User: The target is a Group II intron maturase-specific domain-containing protein from Pseudomonadota: MRLKLKNVNEWARLVRNKYSLSYIWELFCAKLEGHIRYFGVSFNIERVKVFVNKAVLTLFKWLNRRSQRKSFNWEQFSLFIGKNPLPKIKVHHPLF

The starting binder is a nanobody: EVQLVESGGGLVQAGGSLRLSCVASGINLKNNPMAWYRQPPGNERDWVATIINDEIFYADSVKGRFTVSRDNAKNTLYLQMNSLEPEDTATYYCWDFYENIWGQGTLVTVSS

Predicted complex (target, then binder):
């Protein structure tokens, strides 16, 4: 299964006003974990990190646009991430 | 073993400057999002700044006074703190988003 930044962008745009931050984050981390597991071999690990970085920035873009009267800024997002960390990005080696 | 070690803290007069360092071992910082946090005495840990790819975000309270930089050759994250105020007194921590690890912290004390 392959997750693309275009899919992350469209998903985040659609769900930003539908769910709580906590639930959006849970779904987002599940998407990332699937991507990490699919691509997480040693020679790809840095490319996976770059993808995850861009996905996080994409999600922030849409969370920052949830309300015209309220801004969800990076400070609020950073405090949330500190309490709800991203999935670990590590090499997966199936046993043979 | 993955480790983050902060240094550069100390006692400084209001209006002064310090540069904090966070040296990583066991990981390559190049593509890891990194953050600086601080914990004032008797208070909760507050976010200071984050670097992710080429983007850097600052808390409003430090914007214009603090600068984050990274030296990939030395595997080191920096926090340049200028125009320090007593309210900046805290233990400063670096944090690695992917490893979800914290350094031990470095104490900054700003006297009036």
């Amino acid at each position: 299964m392959r997750l693309k930044l275009k899919n992350v962008n469209e998903w985040a745009r659609l769900v930003r006003n539908k769910y709580s931050l906590s639930y959006i984050w849970e779904l987002f981390c599940a998407k990332l974990e699937g991507h990490i597991r699919y691509f997480g071999v040693s020679f790809n690990i840095e490319r996976v990190k770059v993808f995850v970085n861009k996905a996080v920035l994409t999600l922030f873009k849409w969370l920052n646009r949830r309300s015209q009267r309220k801004s969800f800024n990076w400070e609020q997002f950073s405090l949330f991430i500190g309490k709800n960390p991203l999935p670990k990005i590590k090499v997966h080696h199936p046993l043979f | 073993e993955v480790q983050l070690v902060e240094s550069g803290g100390g006692l400084v007069q209001a209006g002064g400057s310090l540069r904090l360092s966070c040296v990583a071992s066991g990981i390559n910082l190049k593509n890891n999002p990194m953050a600086w946090y601080r914990q004032p005495p008797g208070n909760e840990r507050d976010w200071v700044a984050t670097i992710i790819n080429d983007e850097i975000f600052y808390a409003d309270s430090v914007k214009g006074r603090f600068t984050v930089s990274r030296d990939n050759a030395k595997n080191t994250l920096y926090l340049q703190m200028n125009s320090l105020e007593p309210e900046d007194t805290a233990t400063y921590y670096c944090w690695d988003f992917y490893e979800n690890i914290w350094g031990q912290g470095t104490l900054v004390t700003v006297s009036s």

Where do they meet?

Reply: On a mostly helical target surface, where nonpolar V56, L57, W74 and I81 lie alongside polar E46, K49, N53 and S78. All three binder CDRs and some framework residues take part. Numbering is sequential along each chain. Structures and binding changes all come from a model's assessment of each variant, not from measurement.

User: Binder E55 and F57 touch target L57, with F57 also on W74. Binder Y98 hydrogen-bonds to target K49 and N53 and packs against V52, L86 and I89. Is E55W/F57L/Y98R worth it?

Reply: Probably not; binding is predicted to fall sharply. W55 adds target F60 and W74, but binder L57 keeps only W74, and R98 loses V52 and L86. A positive charge beside target K49 may also hurt.

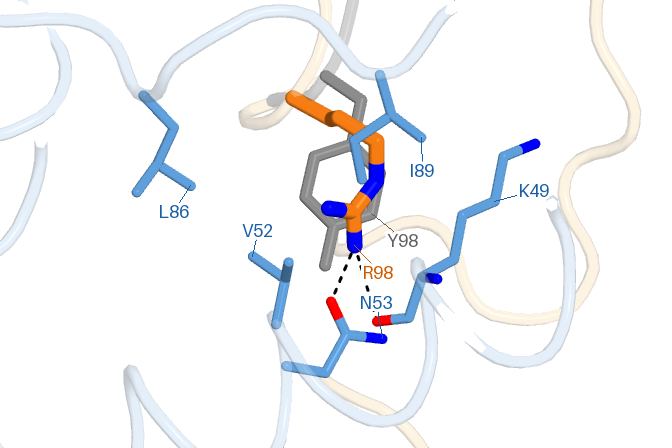
Y98R near target K49, V52 and N53, with the old side chain gray, the new one orange and target residues blue. Throughout, dashed lines are the polar contacts of just the one model drawn; the description keeps to bonds found in a majority of the models.

User: Binder P33 touches target N53, T50 hydrogen-bonds to target W74, and I52 contacts target N53, V56, L57 and W74. Is P33T/T50M/I52L an improvement or a regression?

Reply: Neither; it is predicted to perform on par. T33 hydrogen-bonds to target N53, M50 trades its hydrogen bond for wider packing, and L52 keeps the same partners. Gains and losses may cancel.

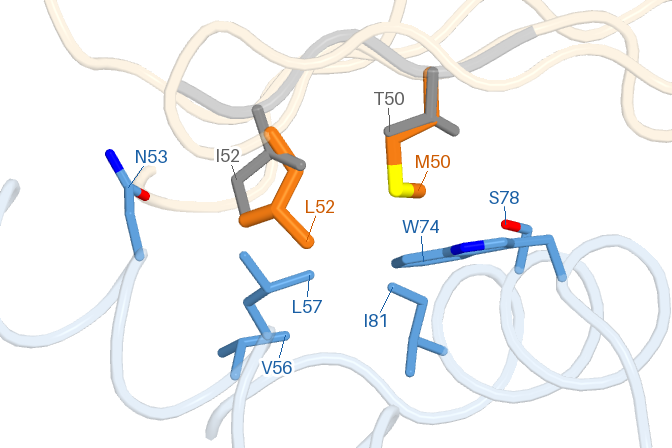
I52L and T50M with target V56, L57, W74 and S78.

User: Binder N28 grazes target K49, N100 rests on target P85, and I52 sits as before. Does N28W/I52L/N100F improve affinity?

Reply: No, predicted affinity drops. Neither aromatic finds much more to hold, L52 keeps its partners, and binder Y98 loses some contact with target N53. The extra bulk seems to buy nothing.

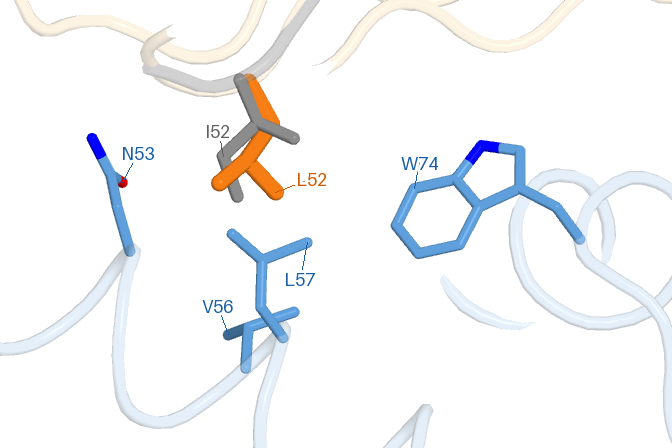
I52L among target N53, V56, L57 and W74.

User: Binder P33, N53 and Y98, one in each CDR, all touch target N53, the last two through hydrogen bonds. Does P33Y/N53L/Y98F make the association less stable?

Reply: No, it is predicted to become more stable, and this becomes the parent sequence, the base for further mutations. Y33 reaches target V56 and W74, L53 spreads across target V50, N53, K54 and L57, and F98 packs against target K49. Added nonpolar contact plausibly outweighs the lost hydrogen bonds, though no single mutation can take the credit.

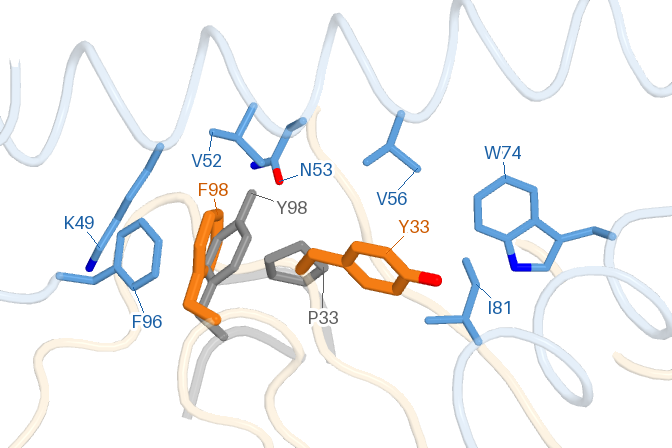
Y98F and P33Y with target K49, N53, V56 and W74.

User: Binder F98 lies against target K49, while K30 skims target E46 and K49, and E99 skims K88. What is the expected outcome of K30N/F98L/E99V?

Reply: Likely comparable to the parent sequence. N30 makes a backbone hydrogen bond to target K49, L98 finds target I36, and V99 stays peripheral. One modest contact apparently replaces another at 98.

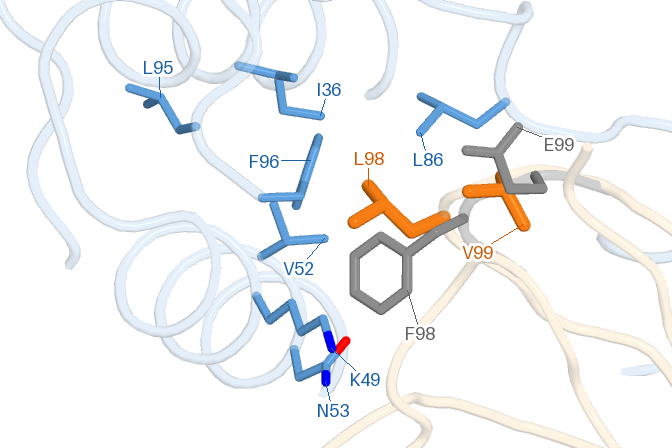
F98L and E99V with target I36, K49 and V52.

User: Binder Y33, I52 and F57 together cover target V56, L57 and W74. Does Y33N/I52R/F57P make a better or a worse binder?

Reply: A much worse one, by prediction. N33 hydrogen-bonds to target N53, but both it and R52 let go of V56, and P57 touches only W74. Polar side chains probably suit this greasy patch poorly.

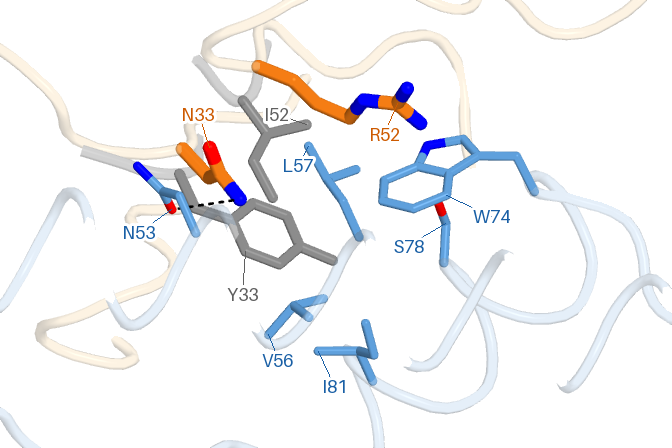
I52R and Y33N with target N53, V56, L57 and W74.

User: Binder N28, N32 and F98 all contact target K49, the asparagines by hydrogen bonds. Is N28S/N32D/F98H worth trying?

Reply: Not for binding; no change is expected. D32 forms a salt bridge with target K49 and H98 hydrogen-bonds to target N53, while S28 loses its bond. The exchanges may offset each other.

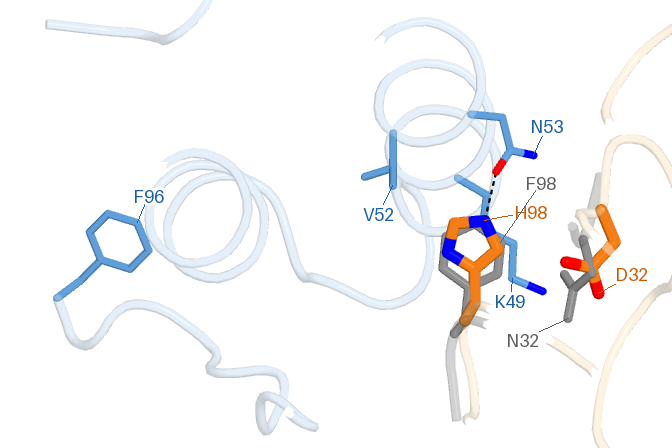
F98H and N32D with target K49, V52 and N53.

User: Binder T50 and I52 meet target W74, and F98 meets target K49. Is T50Y/I52L/F98M a step forward or back?

Reply: A large step back in predicted binding. The model cannot place the binder reliably, so contacts offer no explanation. Tyrosine may be too bulky beside target W74, but that is a guess.

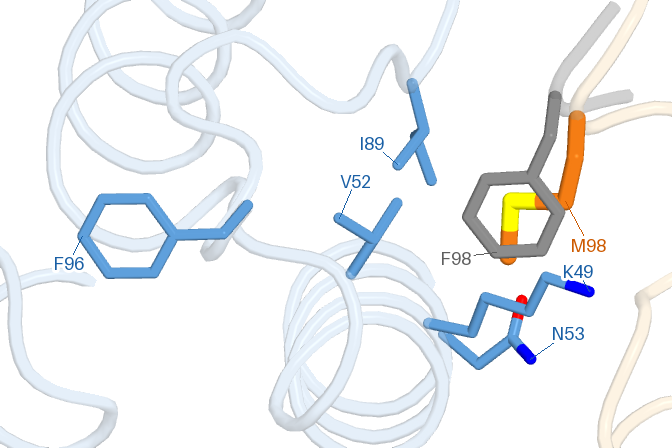
F98M with target K49, V52 and N53.

User: Binder L53 spans target V50, N53, K54 and L57; F57 touches target L57 and W74; and F97 sits among target W25, V52, V56, I81 and L86. Does affinity rise with L53Y/F57M/F97L?

Reply: No, it is predicted to drop. Y53 and M57 both lose target L57, and L97 keeps only V56 and L86. Leucine probably fills that hydrophobic hollow less well than a ring.

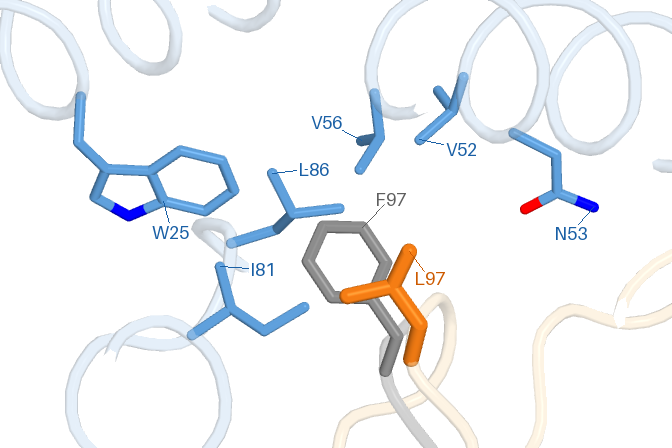
F97L among target W25, V52, V56, I81 and L86.

User: Binder N32 hydrogen-bonds to target K49, Y33 covers target V56 and W74, and F97 fills that hollow. Does N32V/Y33M/F97L destabilize the complex?

Reply: Yes, the modelled association is far less stable. V32 cannot hydrogen-bond through its side chain, M33 loses target W74, and L97 holds only target I81. Weakening all three CDR1 and CDR3 anchors together likely compounds the damage.

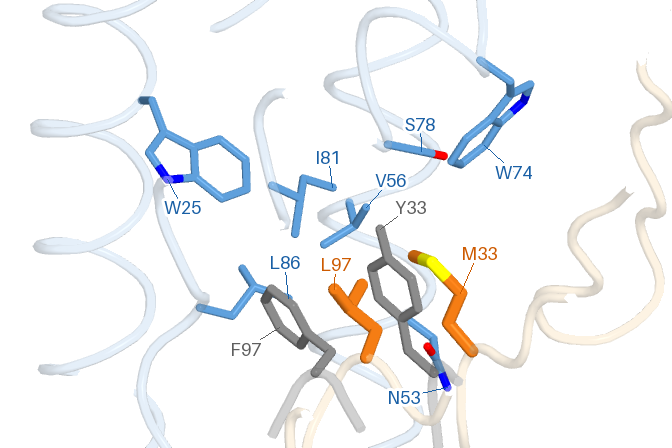
F97L and Y33M with target W25, V56, W74 and I81.

User: Binder L29 has no consistent target contact, N32 bonds to target K49, and F57 lies on target L57 and W74. What should I expect from L29I/N32D/F57K?

Reply: Likely improved binding, so this is the new parent sequence. I29 stays off the interface, K57 keeps target W74, and D32 salt-bridges target K49 despite the nearby negative E46. The charge pair may help, but N32D also appeared in a neutral step, so the cause is unsettled.

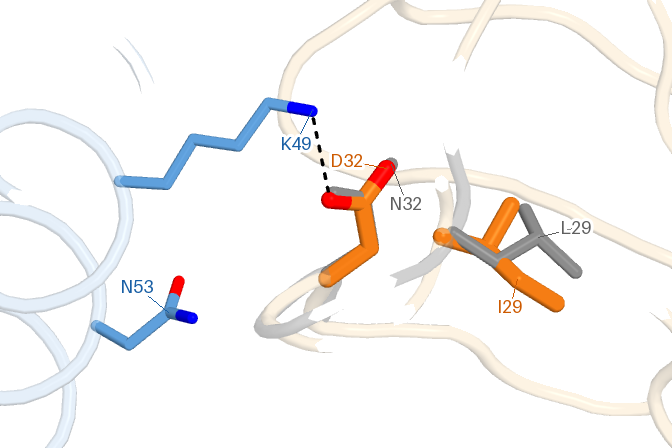
N32D and L29I with target K49 and N53.

User: Binder N28 and D32 hold target K49, and F98 now nestles among target I36, I45, V48, K49 and V52. Is the binder better or worse with N28S/D32N/F98N?

Reply: Worse, in the prediction. S28 keeps the backbone bond, but N32 reduces the salt bridge to a hydrogen bond, and N98 gives up its packing for a bond to target N53. Either loss could matter.

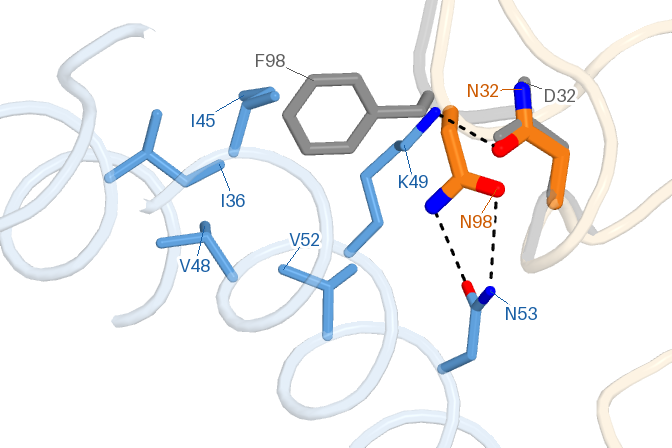
F98N and D32N with target I36, I45, V48, K49 and V52.

User: Binder Y33 covers target V56 and W74, T50 hydrogen-bonds to W74, and F98 occupies its pocket. Would Y33H/T50V/F98I pay off?

Reply: Not in binding, which is expected to hold steady. H33 makes only light contact, V50 packs against target W74, and I98 retains target I36, K49 and V52. The hydrogen bond at 50 looks dispensable.

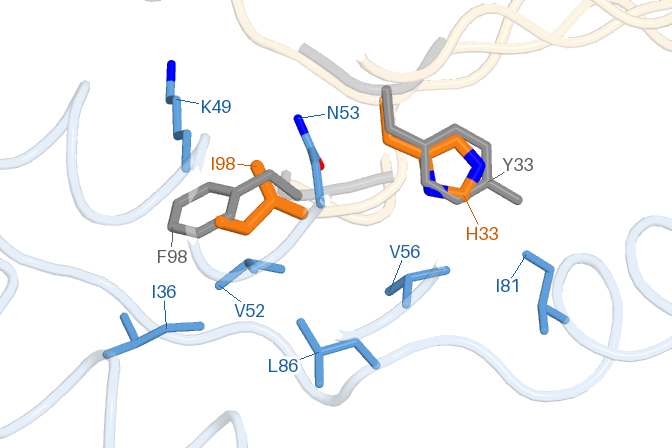
F98I and Y33H with target I36, K49, V52 and V56.

User: Binder N28's backbone bonds to target K49, I52 touches target N53, V56, L57 and W74, and F98 is in its pocket. Improvement or regression for N28Y/I52F/F98Y?

Reply: A large predicted regression. Y28 keeps its bond, but F52 loses target N53 and V56, Y98 keeps only I45 and K49, and binder T50 comes off W74. The larger side chains may disturb a close fit.

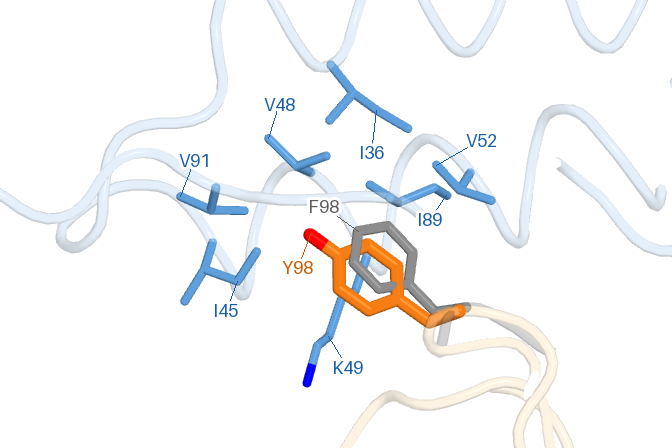
F98Y with target I36, I45, V48, K49 and V52.

User: Binder K30 leans on target E46, Y33 on target V56 and W74, and T50 on W74. Does K30L/Y33F/T50V strengthen binding?

Reply: No, predicted affinity is steady. L30 scarcely reaches target E46, F33 packs against target V56 and I81, and V50 stays on W74. The hydroxyls at 33 and 50 seem optional.

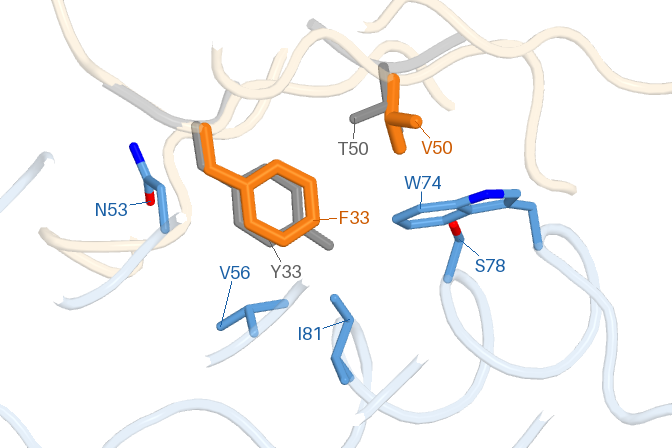
Y33F and T50V with target V56, W74 and I81.

User: Binder N28 bonds to target K49, T50 to target W74, and E55 touches target L57. Does N28E/T50S/E55M loosen the association?

Reply: No, computed stability is about the same. All three keep those contacts, which probably explains it, although E28 puts a negative charge near target E46.

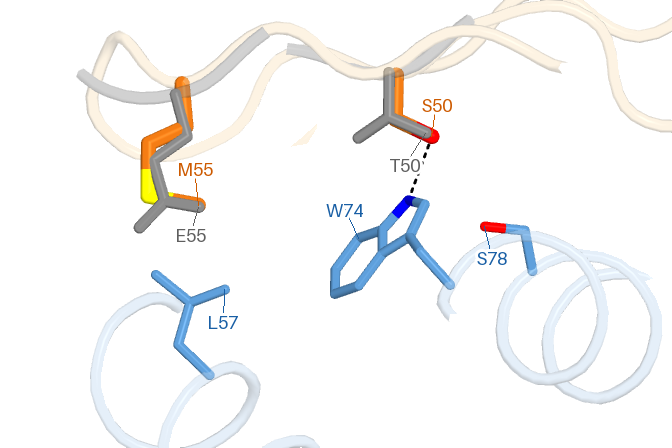
T50S and E55M with target L57, W74 and S78.

User: Binder Y33, T50 and I52 surround target W74, with Y33 and I52 also on V56. What is the outlook for Y33N/T50S/I52F?

Reply: Likely much impaired. N33 loses target V56 and W74, S50 packs without its hydrogen bond, and F52 keeps its partners. Since T50S was tolerated before, suspicion falls on Y33N and I52F, each seen in another steep decline.

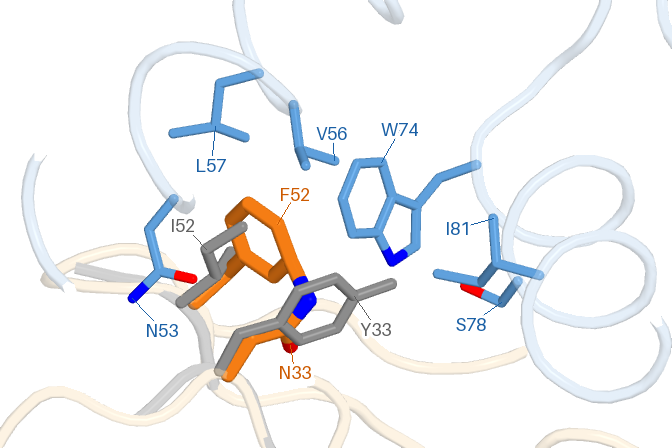
I52F and Y33N with target N53, V56, L57 and W74.

User: Binder T50 bonds to target W74, F98 fills its pocket, and E99 grazes target K88. Does T50I/F98L/E99M give a better or a worse binder?

Reply: A worse one is predicted. L98 holds only target K49, and M99 has no steady contact. I50 packs against target W74, but binder Y33 and I52 slip off it. F98L appeared in a neutral step earlier, so the cost may depend on context.

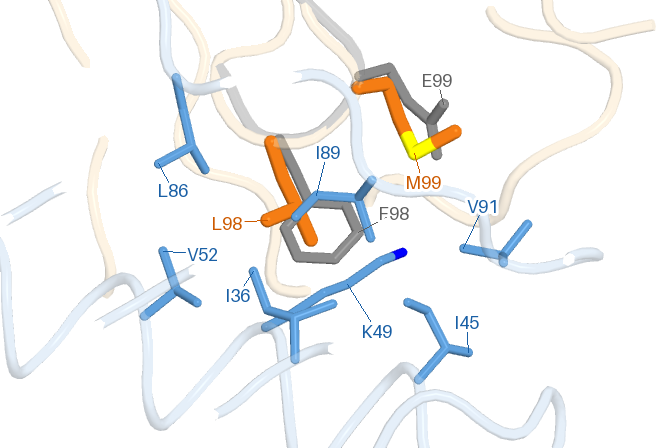
F98L and E99M with target I36, I45, K49 and V52.

User: Which design is best overall?

Reply: The one combining P33Y/N53L/Y98F with L29I/N32D/F57K. It is predicted to bind far better than the start, with a confidently modelled interface: EVQLVESGGGLVQAGGSLRLSCVASGINIKNDYMAWYRQPPGNERDWVATIILDEIKYADSVKGRFTVSRDNAKNTLYLQMNSLEPEDTATYYCWDFFENIWGQGTLVTVSS

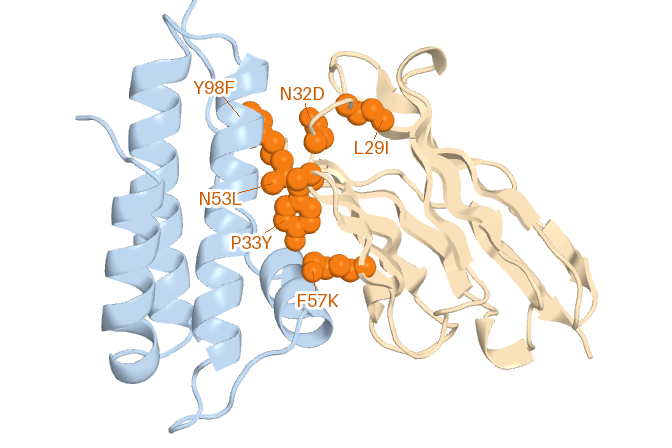
The final complex, target pale blue and binder pale orange, with side chains that differ from the start as orange spheres.

User: What does this target want from a binder?

Reply: The predictions favor broad nonpolar packing with a few polar anchors, though mutations came in groups, so each preference is an inference. In CDR3, they favor F97 in the hollow of target W25, V52, V56, I81 and L86, and F98 against target I36, I45 and V48, with isoleucine tolerated at 98.

Over target V56, L57 and W74, they favor a ring at binder 33, medium aliphatic side chains at 52 and 53, and a compact residue such as threonine, serine or valine at 50. Binder 32 suits aspartate or asparagine facing target K49. Framework Y37 and W47 hold target S78, while binder 28, 30 and 55 appear forgiving.

They disfavor large rings at binder 50 and 52, arginine at 52 or 98, asparagine at 33 or 98, and shrinking F97 to leucine.